Antibody Fv variants against a DUF551 domain-containing protein

The target was a DUF551 domain-containing protein from Morganellaceae, with this sequence: MSQWIKYSEQKPEKEGVYLWRMDSKTVDGEKVIARKRMRTRGAGHQSVLSPEFDYWDGYKLHVPEGLEWMEDDKTKPEIDFTGCDDISKCPFCQKTPLLHAYSPFVLPSPRGLNTFNLKCCAWNGSPTYNDPRELIKRWNNAVSK

The starting binder was an antibody Fv: VH: QVQLQESGPGLVKPSETLSLTCTVSGFSGFINLIHWVRQAPGKGLEWLGVILGKELINYNTPFTSRLTISVDTSKNQFSLKLSSVTAADTAVYYCARANMNIIEHWGQGTLVTVSS VL: EIVLTQSPDFQSVTPKEKVTITCRASQSVESKLHWYQQKPDQSPKLLIKHASTLVSGIPSRFSGSGSGTDFTLTINSLEAEDAATYYCQQSNDHPWTFGQGTKLEIK

Predicted starting complex, target first:
Amino acid sequence: MSQWIKYSEQKPEKEGVYLWRMDSKTVDGEKVIARKRMRTRGAGHQSVLSPEFDYWDGYKLHVPEGLEWMEDDKTKPEIDFTGCDDISKCPFCQKTPLLHAYSPFVLPSPRGLNTFNLKCCAWNGSPTYNDPRELIKRWNNAVSK
Amino acid sequence: QVQLQESGPGLVKPSETLSLTCTVSGFSGFINLIHWVRQAPGKGLEWLGVILGKELINYNTPFTSRLTISVDTSKNQFSLKLSSVTAADTAVYYCARANMNIIEHWGQGTLVTVSS
Amino acid sequence: EIVLTQSPDFQSVTPKEKVTITCRASQSVESKLHWYQQKPDQSPKLLIKHASTLVSGIPSRFSGSGSGTDFTLTINSLEAEDAATYYCQQSNDHPWTFGQGTKLEIK
């Protein structure tokens, strides 16, 4: 069974696509998952195997703190929408809120975190969540009688 | 009609926790959408945060580490707690009830002074 | 954060004259811009919602216009009771923000 590996302890040894995980900046204790390449890049006068989301500051390569990885489980979705169908209607406008997903690996999201919001008439700028099921659970509970 | 009433101590010492309640009455079966806003003496209005229903809460960014908004739904009583206060937190504090994205009802406000 | 900038900060006005207050947003708020009146020692009072919709019970001398980033509150024939501070407020995004206020006084 595949396990998450701390990048600080062990790194992928081959180029390729891996699953990556890091801590959410928006919800304490949550993690964000994405598929990204390990590829060889130039770093000064050397060739270095590094994630495609690294940052070269002119002196060394950086990766996000607390980064974890595993071999790509192609059955795992990059963004998992399982269980995101049961969103309670807004009690003010009677419409189902819109679930918005923001990819952590599309600019301008330099931290590499998947984030989610619900938007409707009464709620128009909530904190982002890294697991849309937890966001939906909180919404459903907040609007229940 | 819907009425909101803020209450709490008018004087709080620096470094302590400011604690206010807002009691909402005149119900018509609505789920409450309660905003908290403050106004320093002679200054403008500053949005602090919002609570929808039981527990969906959003805070203005500068306050995320110090501010707690909560509710006792059985009493329609909302609470604001602001920790580690300084003189800069001296203000009139309002609770306000929204319908959709419009604040329709304001409380009368309560002055909280932070002083030694 | 969406910054709202009002103009002017202060104006002394003769009764029966027309008063115009502007509010500029740092980014589009669509029509989710509202106007409040606040008299000394009172809570804010909603005048105009959604840029141009007059709230029930507010005198028809008040009107609002604009969308996107540029908004205007107009008082078409100023009454003495209109001496107050006026705020614009956006509800497009959290945090909700207010303009810095415009104080109107009567000459």
């Amino acid at each position: 069974m595949s396990q998450w590996i701390k990048y600080s302890e062990q790194k992928p040894e081959k180029e390729g696509v891996y699953l990556w995980r890091m801590d959410s900046k928006t919800v304490d204790g949550e993690k964000v998952i994405a598929r990204k390449r390990m590829r060889t890049r130039g770093a000064g006068h050397q060739s270095v195997l590094s994630p495609e989301f690294d940052y070269w500051d002119g002196y060394k390569l950086h990766v996000p703190e607390g980064l974890e990885w595993m071999e790509d489980d192609k059955t795992k979705p990059e963004i998992d929408f399982t269980g995101c169908d049961d969103i309670s209607k807004c009690p003010f406008c009677q419409k189902t809120p819109l679930l918005h997903a923001y990819s952590p690996f599309v600019l301008p999201s330099p931290r590499g975190l998947n984030t989610f919001n619900l938007k409707c008439c009464a709620w128009n700028g909530s904190p982002t969540y890294n697991d849309p099921r937890e966001l939906i659970k909180r919404w459903n509970n907040a609007v229940s009688k | 009609q819907v009425q909101l009433q803020e209450s709490g101590p008018g004087l709080v010492k620096p470094s302590e926790t400011l604690s206010l309640t807002c009691t909402v009455s005149g119900f018509s079966g609505f789920i409450n959408l309660i905003h908290w806003v403050r106004q320093a003496p002679g200054k403008g209005l500053e949005w602090l945060g919002v609570i929808l229903g039981k527990e969906l809460i959003n805070y203005n960014t500068p306050f995320t580490s110090r501010l707690t908004i909560s509710v006792d739904t059985s009493k329609n009583q909302f609470s604001l707690k602001l920790s580690s206060v300084t003189a800069a937190d001296t203000a009139v504090y309002y609770c306000a009830r929204a319908n959709m994205n419009i604040i329709e009802h304001w409380g009368q406000g309560t002055l909280v002074t932070v002083s030694s | 954060e969406i910054v709202l900038t009002q103009s002017p900060d202060f104006q002394s006005v003769t009764p029966k004259e027309k008063v115009t207050i502007t509010c500029r947003a740092s980014q589009s708020v669509e029509s989710k811009l509202h106007w409040y009146q606040q008299k000394p020692d009172q809570s804010p009072k909603l005048l105009i919602k959604h840029a141009s919709t007059l709230v029930s019970g507010i005198p028809s001398r008040f009107s609002g216009s604009g969308s996107g980033t540029d908004f205007t509150l107009t008082i078409n024939s100023l009454e003495a009771e209109d001496a107050a501070t006026y705020y614009c407020q956006q509800s497009n995004d959290h945090p909700w923000t207010f303009g810095q206020g415009t104080k109107l006084e009567i000459k």

The site comprised two target loop segments, around Phe92 and Trp123, and a helical stretch around Trp139 that ran into the C-terminal tail. Binder residues carry H: or L: for the heavy or light chain, target residues have no prefix, and numbering is sequential along each chain. None of these binders was made or assayed; all structures and binding effects were computed. Each design was built on and compared with the parent, meaning the best design up to that point.

Design 1. H:Val50Leu lengthened a CDR-H2 side chain that rested against Trp123. On this binder, the swap was predicted to loosen binding, and it was dropped. The variant could not be placed confidently on the target, so its contacts were unknown. The space beside the tryptophan may have been too small for leucine.

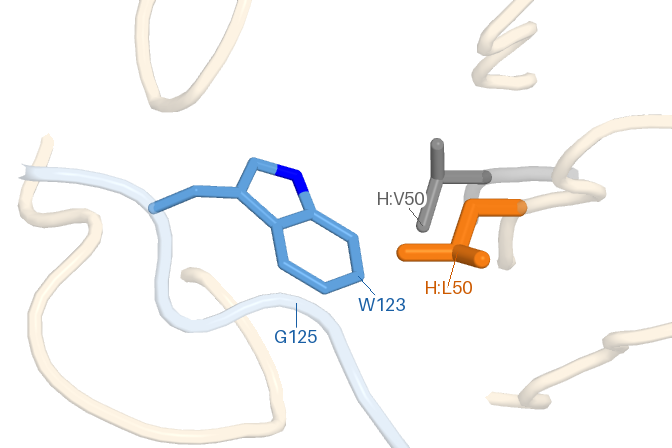
H:Val50Leu, with the old side chain in gray, the new one in orange, and target residues Trp123 and Gly125 in blue. In every panel, a dashed line is a polar contact in that particular model; the text follows the consensus of the predictions, so the two can differ.

Design 2. L:Ser91Phe put an aromatic ring at a CDR-L3 position that had no consistent target contact. Here the swap kept predicted binding about steady, and the parent stayed. Phenylalanine found no lasting contact either, which probably explained why the added hydrophobic surface made little difference.

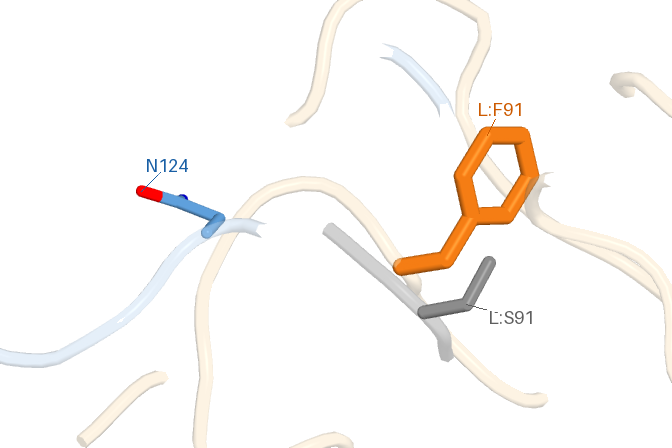
L:Ser91Phe, shown with target Asn124.

Design 3. H:Lys54Thr and H:Glu55Gln removed two adjacent charges in CDR-H2. The lysine had made a backbone-to-backbone hydrogen bond with Ala142 and a hydrogen bond to Ser144, while the glutamate had hydrogen-bonded to Asn141. The pair was flagged for a large predicted affinity loss and set aside. No reliable pose emerged. The loop may have lost its hold on the helix end, but neither swap could be blamed individually.

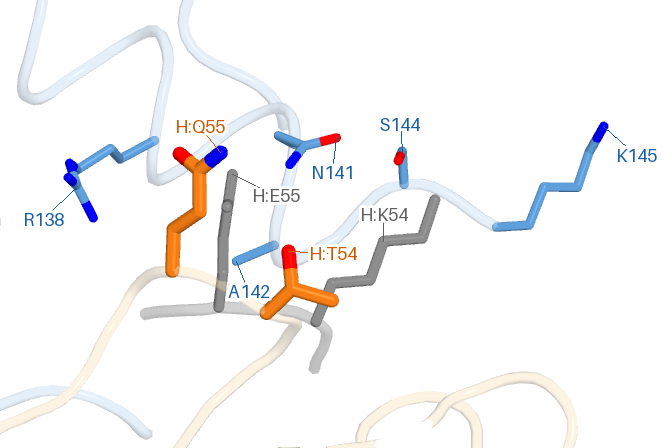
H:Lys54Thr and H:Glu55Gln laid onto the parent's pose, with target Asn141, Ala142 and Ser144.

Design 4. H:Ile31Ala shortened a CDR-H1 residue touching Pro91 and Val143, and H:Met100Phe replaced a CDR-H3 residue lying against Phe92, Cys93 and Cys121. The computed binding call was much weakened relative to the parent, and neither swap was kept. The bound arrangement was uncertain. Lost packing at alanine, a poorly fitting ring, or both could have been responsible.

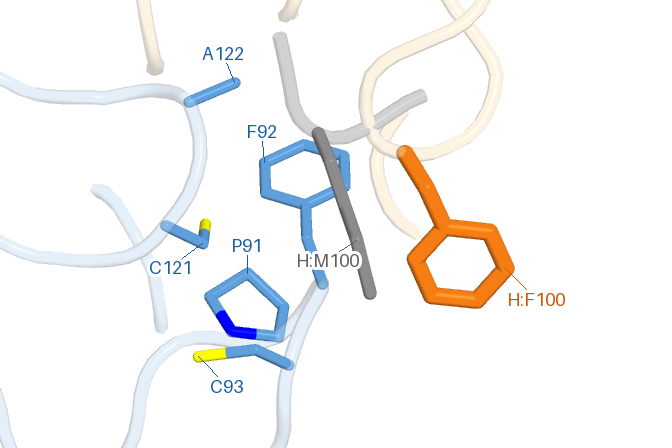
H:Met100Phe, shown with target Phe92, Cys93 and Cys121.

Design 5. Next considered was H:Glu55Leu, which replaced the hydrogen-bond partner of Asn141 with a hydrophobic residue. It greatly worsened predicted binding and was discarded. There was no dependable pose to inspect, but a bulky nonpolar side chain may have suited this part of the loop poorly.

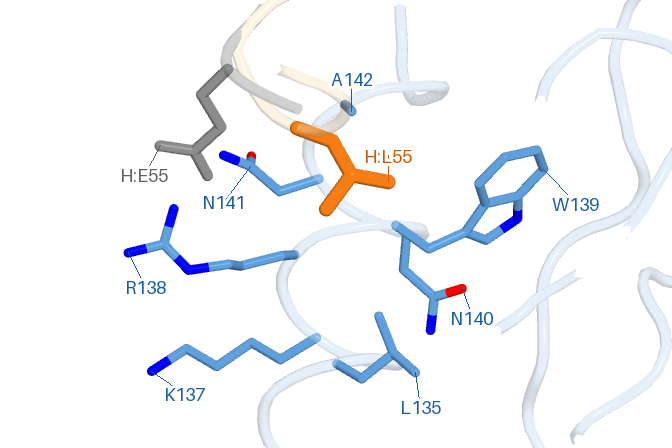
H:Glu55Leu laid onto the parent's pose, with target Arg138, Asn141 and Ala142.

Design 6. H:Ile31Pro changed the residue touching Pro91 and Val143, while L:Lys32Asn changed a CDR-L1 residue without regular target contact. With both in place, modelled binding was stronger than for the parent, and both were carried forward. The proline sat against Pro91 and Phe92, and neighbouring H:Phe30 gained contact with Val143 and Ser144. L:Asn32 still had no steady partner. Proline restricts the backbone and may have shaped CDR-H1 favorably, although the effects of the two swaps were not separated.

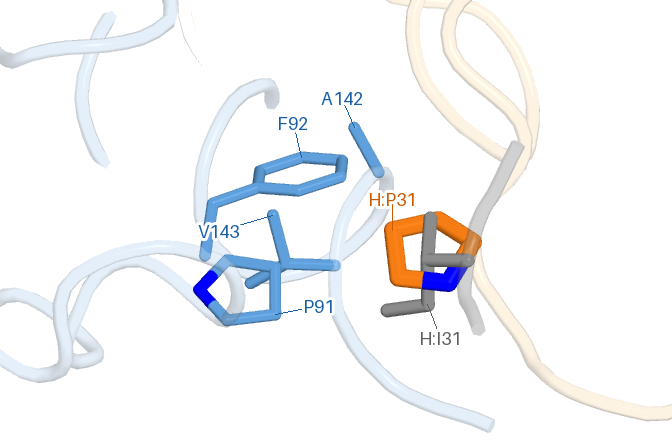
H:Ile31Pro, shown with target Pro91, Phe92 and Val143.

Design 7. H:Asn101Leu altered a CDR-H3 residue whose backbone hydrogen-bonded to that of Cys121. This binder was predicted to hold the target more loosely, and the parent stood. Leucine touched Cys121 through Asn124, but the backbone bond was gone. Elsewhere, H:Leu33 reached Trp123, H:Glu55 formed a salt bridge with Arg138, and L:Ser91 made a backbone hydrogen bond to Asn124. However, H:Phe30 lost Val143, and H:Leu52 lost Phe92 and Val143. The losses apparently outweighed the gains.

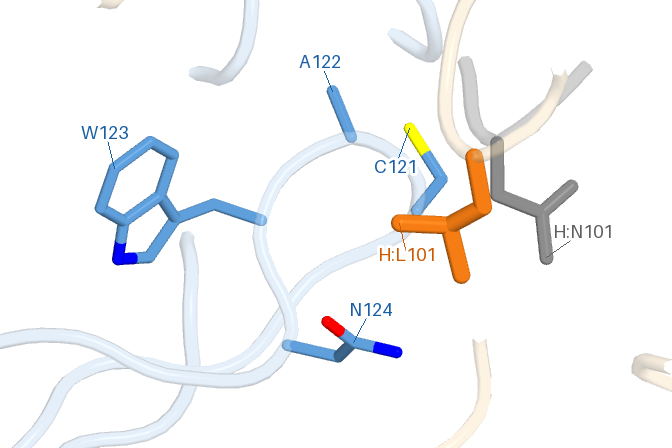
H:Asn101Leu, shown with target Cys121, Ala122, Trp123 and Asn124.

Design 8. H:Leu52Phe enlarged a CDR-H2 residue nestled among Phe92, Trp123, Trp139 and Val143. Alongside it, H:Lys54Ser shortened a residue that touched Asn141 and shared a backbone hydrogen bond with Ala142. Here the swaps lowered predicted binding and were not retained. Phenylalanine added contacts with Pro91 and Ala142, but serine held none consistently. H:Phe30 left the target's last three residues for Phe92, and H:Glu55 gained a backbone hydrogen bond to Arg138 while approaching the like-charged Glu134. Releasing the tail plausibly cost more than the ring added, though either swap could have caused it.

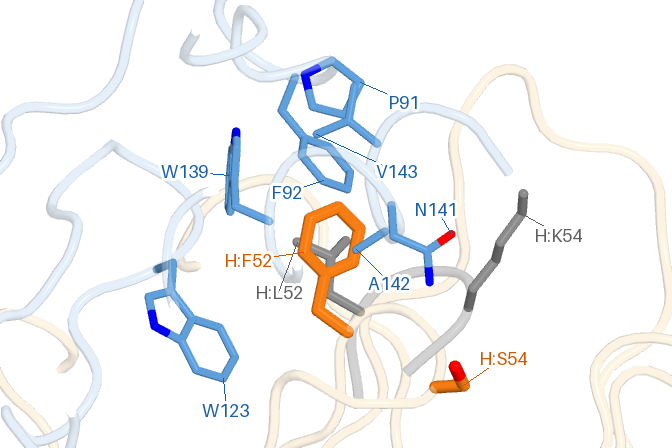
H:Leu52Phe and H:Lys54Ser, shown with target Phe92, Trp123, Trp139 and Ala142.

Design 9. H:Met100Tyr changed only the methionine lying against Phe92, Cys93 and Cys121. It drew a flag for a large expected affinity loss and was dropped. The model gave no trustworthy placement. Together with design 4, this suggested that a slender, flexible side chain fitted here better than a rigid aromatic ring.

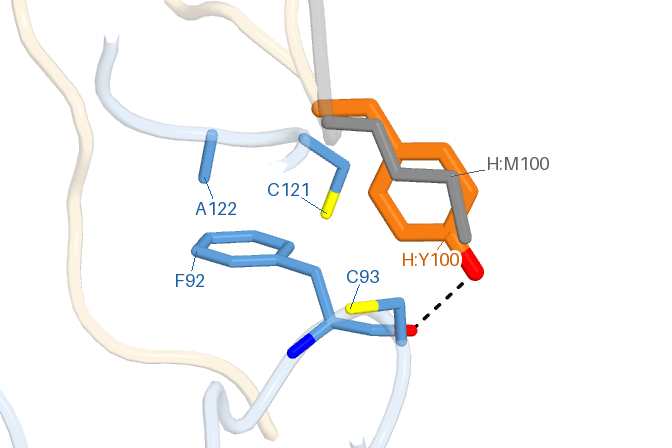
H:Met100Tyr, shown with target Phe92, Cys93, Cys121 and Ala122.

Design 10. L:His94Ile replaced a CDR-L3 residue that lay along Trp123, Asn124 and Gly125 and made a backbone-to-backbone hydrogen bond with Asn124. The predicted binding call was sharply weakened relative to the parent, so histidine stayed. The variant's contacts could not be established. Isoleucine branches close to the backbone and may have been unable to follow the target loop as the flat, polar ring had.

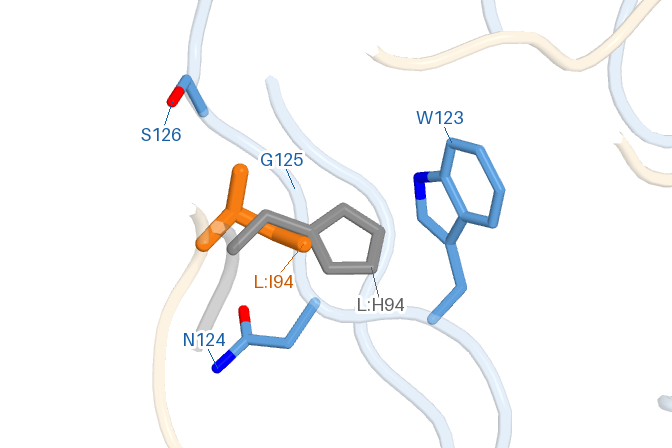
L:His94Ile laid onto the parent's pose, with target Trp123, Asn124 and Gly125.

Design 11. The swap considered next, H:Glu55Gly, removed a side chain from a position that, in this parent, only grazed Arg138 and Ala142. It improved predicted binding and was carried forward. Glycine merely brushed Ala142, while H:Lys54 shifted its packing from Asn141 to Ala142. Direct contacts explained little. Since leucine had fared badly here on an earlier parent, the benefit probably came from glycine's small size or backbone freedom more than from losing the charge.

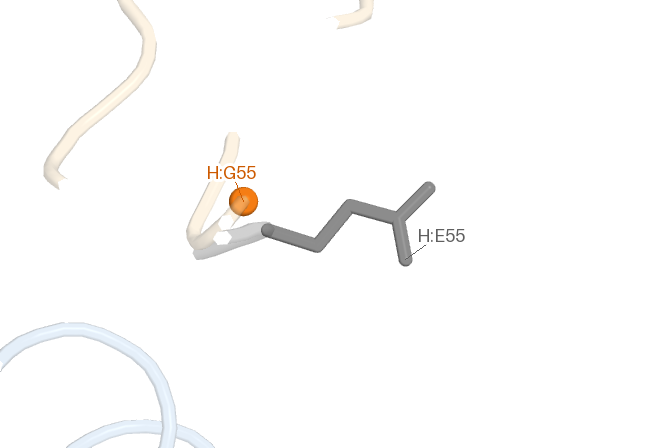
H:Glu55Gly, with no target residue near enough to be drawn.

Design 12. H:Gly53Met added a long side chain at a CDR-H2 position in faint contact with Ala142. With it in place, computed binding was far weaker than for the parent, and glycine was retained. No convincing complex was obtained. Methionine may have crowded the helix or disturbed a turn that depended on glycine.

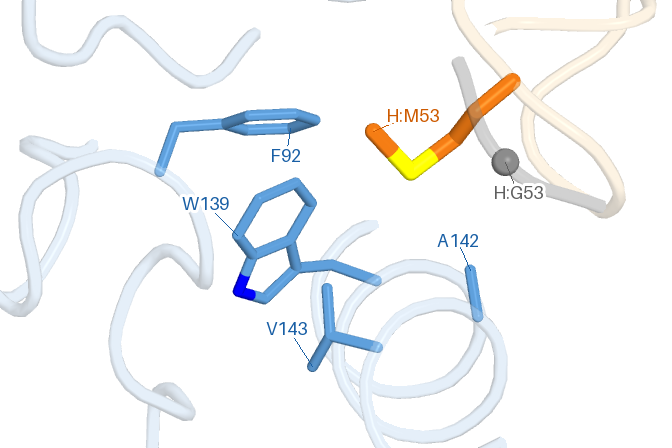
H:Gly53Met, shown with target Phe92, Trp139, Ala142 and Val143.

Design 13. H:Asn58Asp exchanged an amide for a similarly sized carboxylate at a CDR-H2 position touching Trp123. This binder was predicted to hold the target more tightly and became the parent. Aspartate kept the Trp123 contact, added Gly125 and Ser126, and hydrogen-bonded to both the backbone and side chain of Ser126. A carboxylate offers two strong acceptor oxygens, which likely suited the serine's backbone NH and hydroxyl.

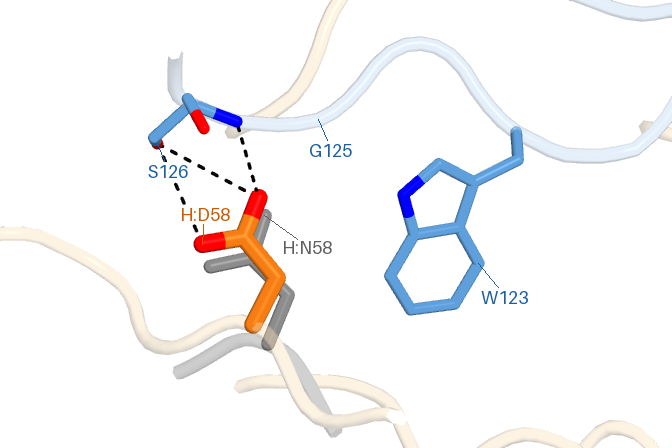
H:Asn58Asp, shown with target Trp123, Gly125 and Ser126.

Design 14. H:Asn101Phe placed a ring at the position that shared a backbone hydrogen bond with Cys121. Here the swap left modelled binding about level, and it was not adopted. Phenylalanine traded that bond for packing against Cys121, Ala122 and Trp123. H:Met100 gained contact with Ala122, and L:His94 gained a hydrogen bond to the Asn124 backbone. Unlike leucine in design 7, it cost no contacts elsewhere, perhaps explaining the even trade.

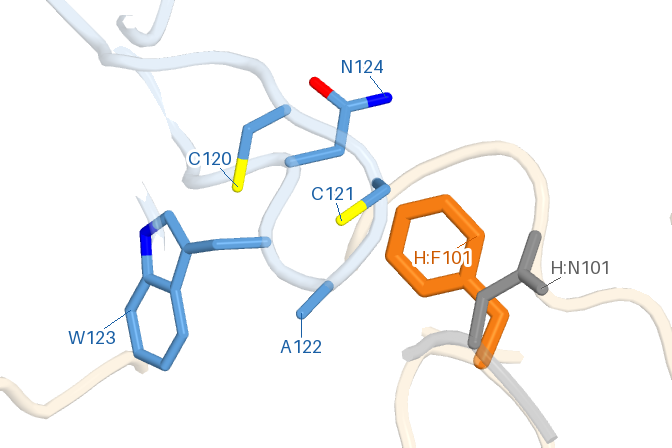
H:Asn101Phe, shown with target Cys121, Ala122 and Trp123.

Design 13 was the best overall, with predicted binding far better than the start's. It carried H:Ile31Pro, H:Glu55Gly, H:Asn58Asp and L:Lys32Asn: VH: QVQLQESGPGLVKPSETLSLTCTVSGFSGFPNLIHWVRQAPGKGLEWLGVILGKGLIDYNTPFTSRLTISVDTSKNQFSLKLSSVTAADTAVYYCARANMNIIEHWGQGTLVTVSS VL: EIVLTQSPDFQSVTPKEKVTITCRASQSVESNLHWYQQKPDQSPKLLIKHASTLVSGIPSRFSGSGSGTDFTLTINSLEAEDAATYYCQQSNDHPWTFGQGTKLEIK

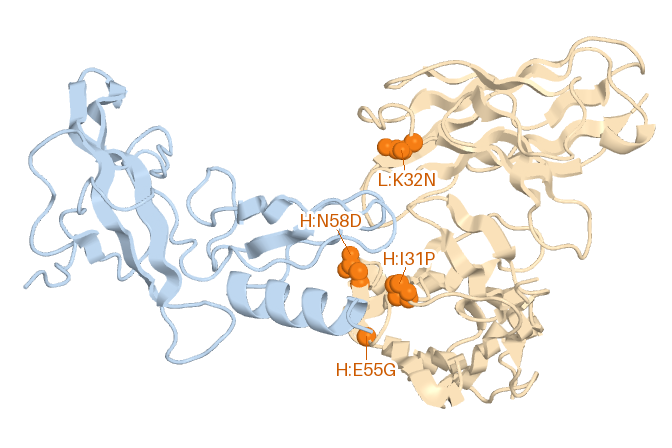
The final complex, with the target in pale blue, the binder in pale orange, and side chains differing from the start as orange spheres.

The predictions favored a binder that covered Phe92, Trp123 and Trp139 with aliphatic side chains: H:Val50, H:Leu52 and flexible H:Met100, supported by H:Leu33 and H:Leu56, which were never varied. H:Pro31, introduced together with L:Asn32, and aromatic H:Phe30 extended that surface to Pro91 and the tail. Around it, the preferred design placed hydrogen bonds between H:Asp58 and Ser126, H:Lys54 and the helix end, H:Asn101 and Cys121, and L:His94 and Asn124, which also bonded to L:Asn92 and L:Asp93. Glycine was favored at H:53 and H:55. The predictions argued against leucine at H:50, H:55 or H:101, methionine at H:53, aromatic rings at H:100 and isoleucine at L:94. Both paired swaps that replaced H:Lys54 also fared poorly. No design that enlarged a side chain improved predicted binding, even when it added contacts.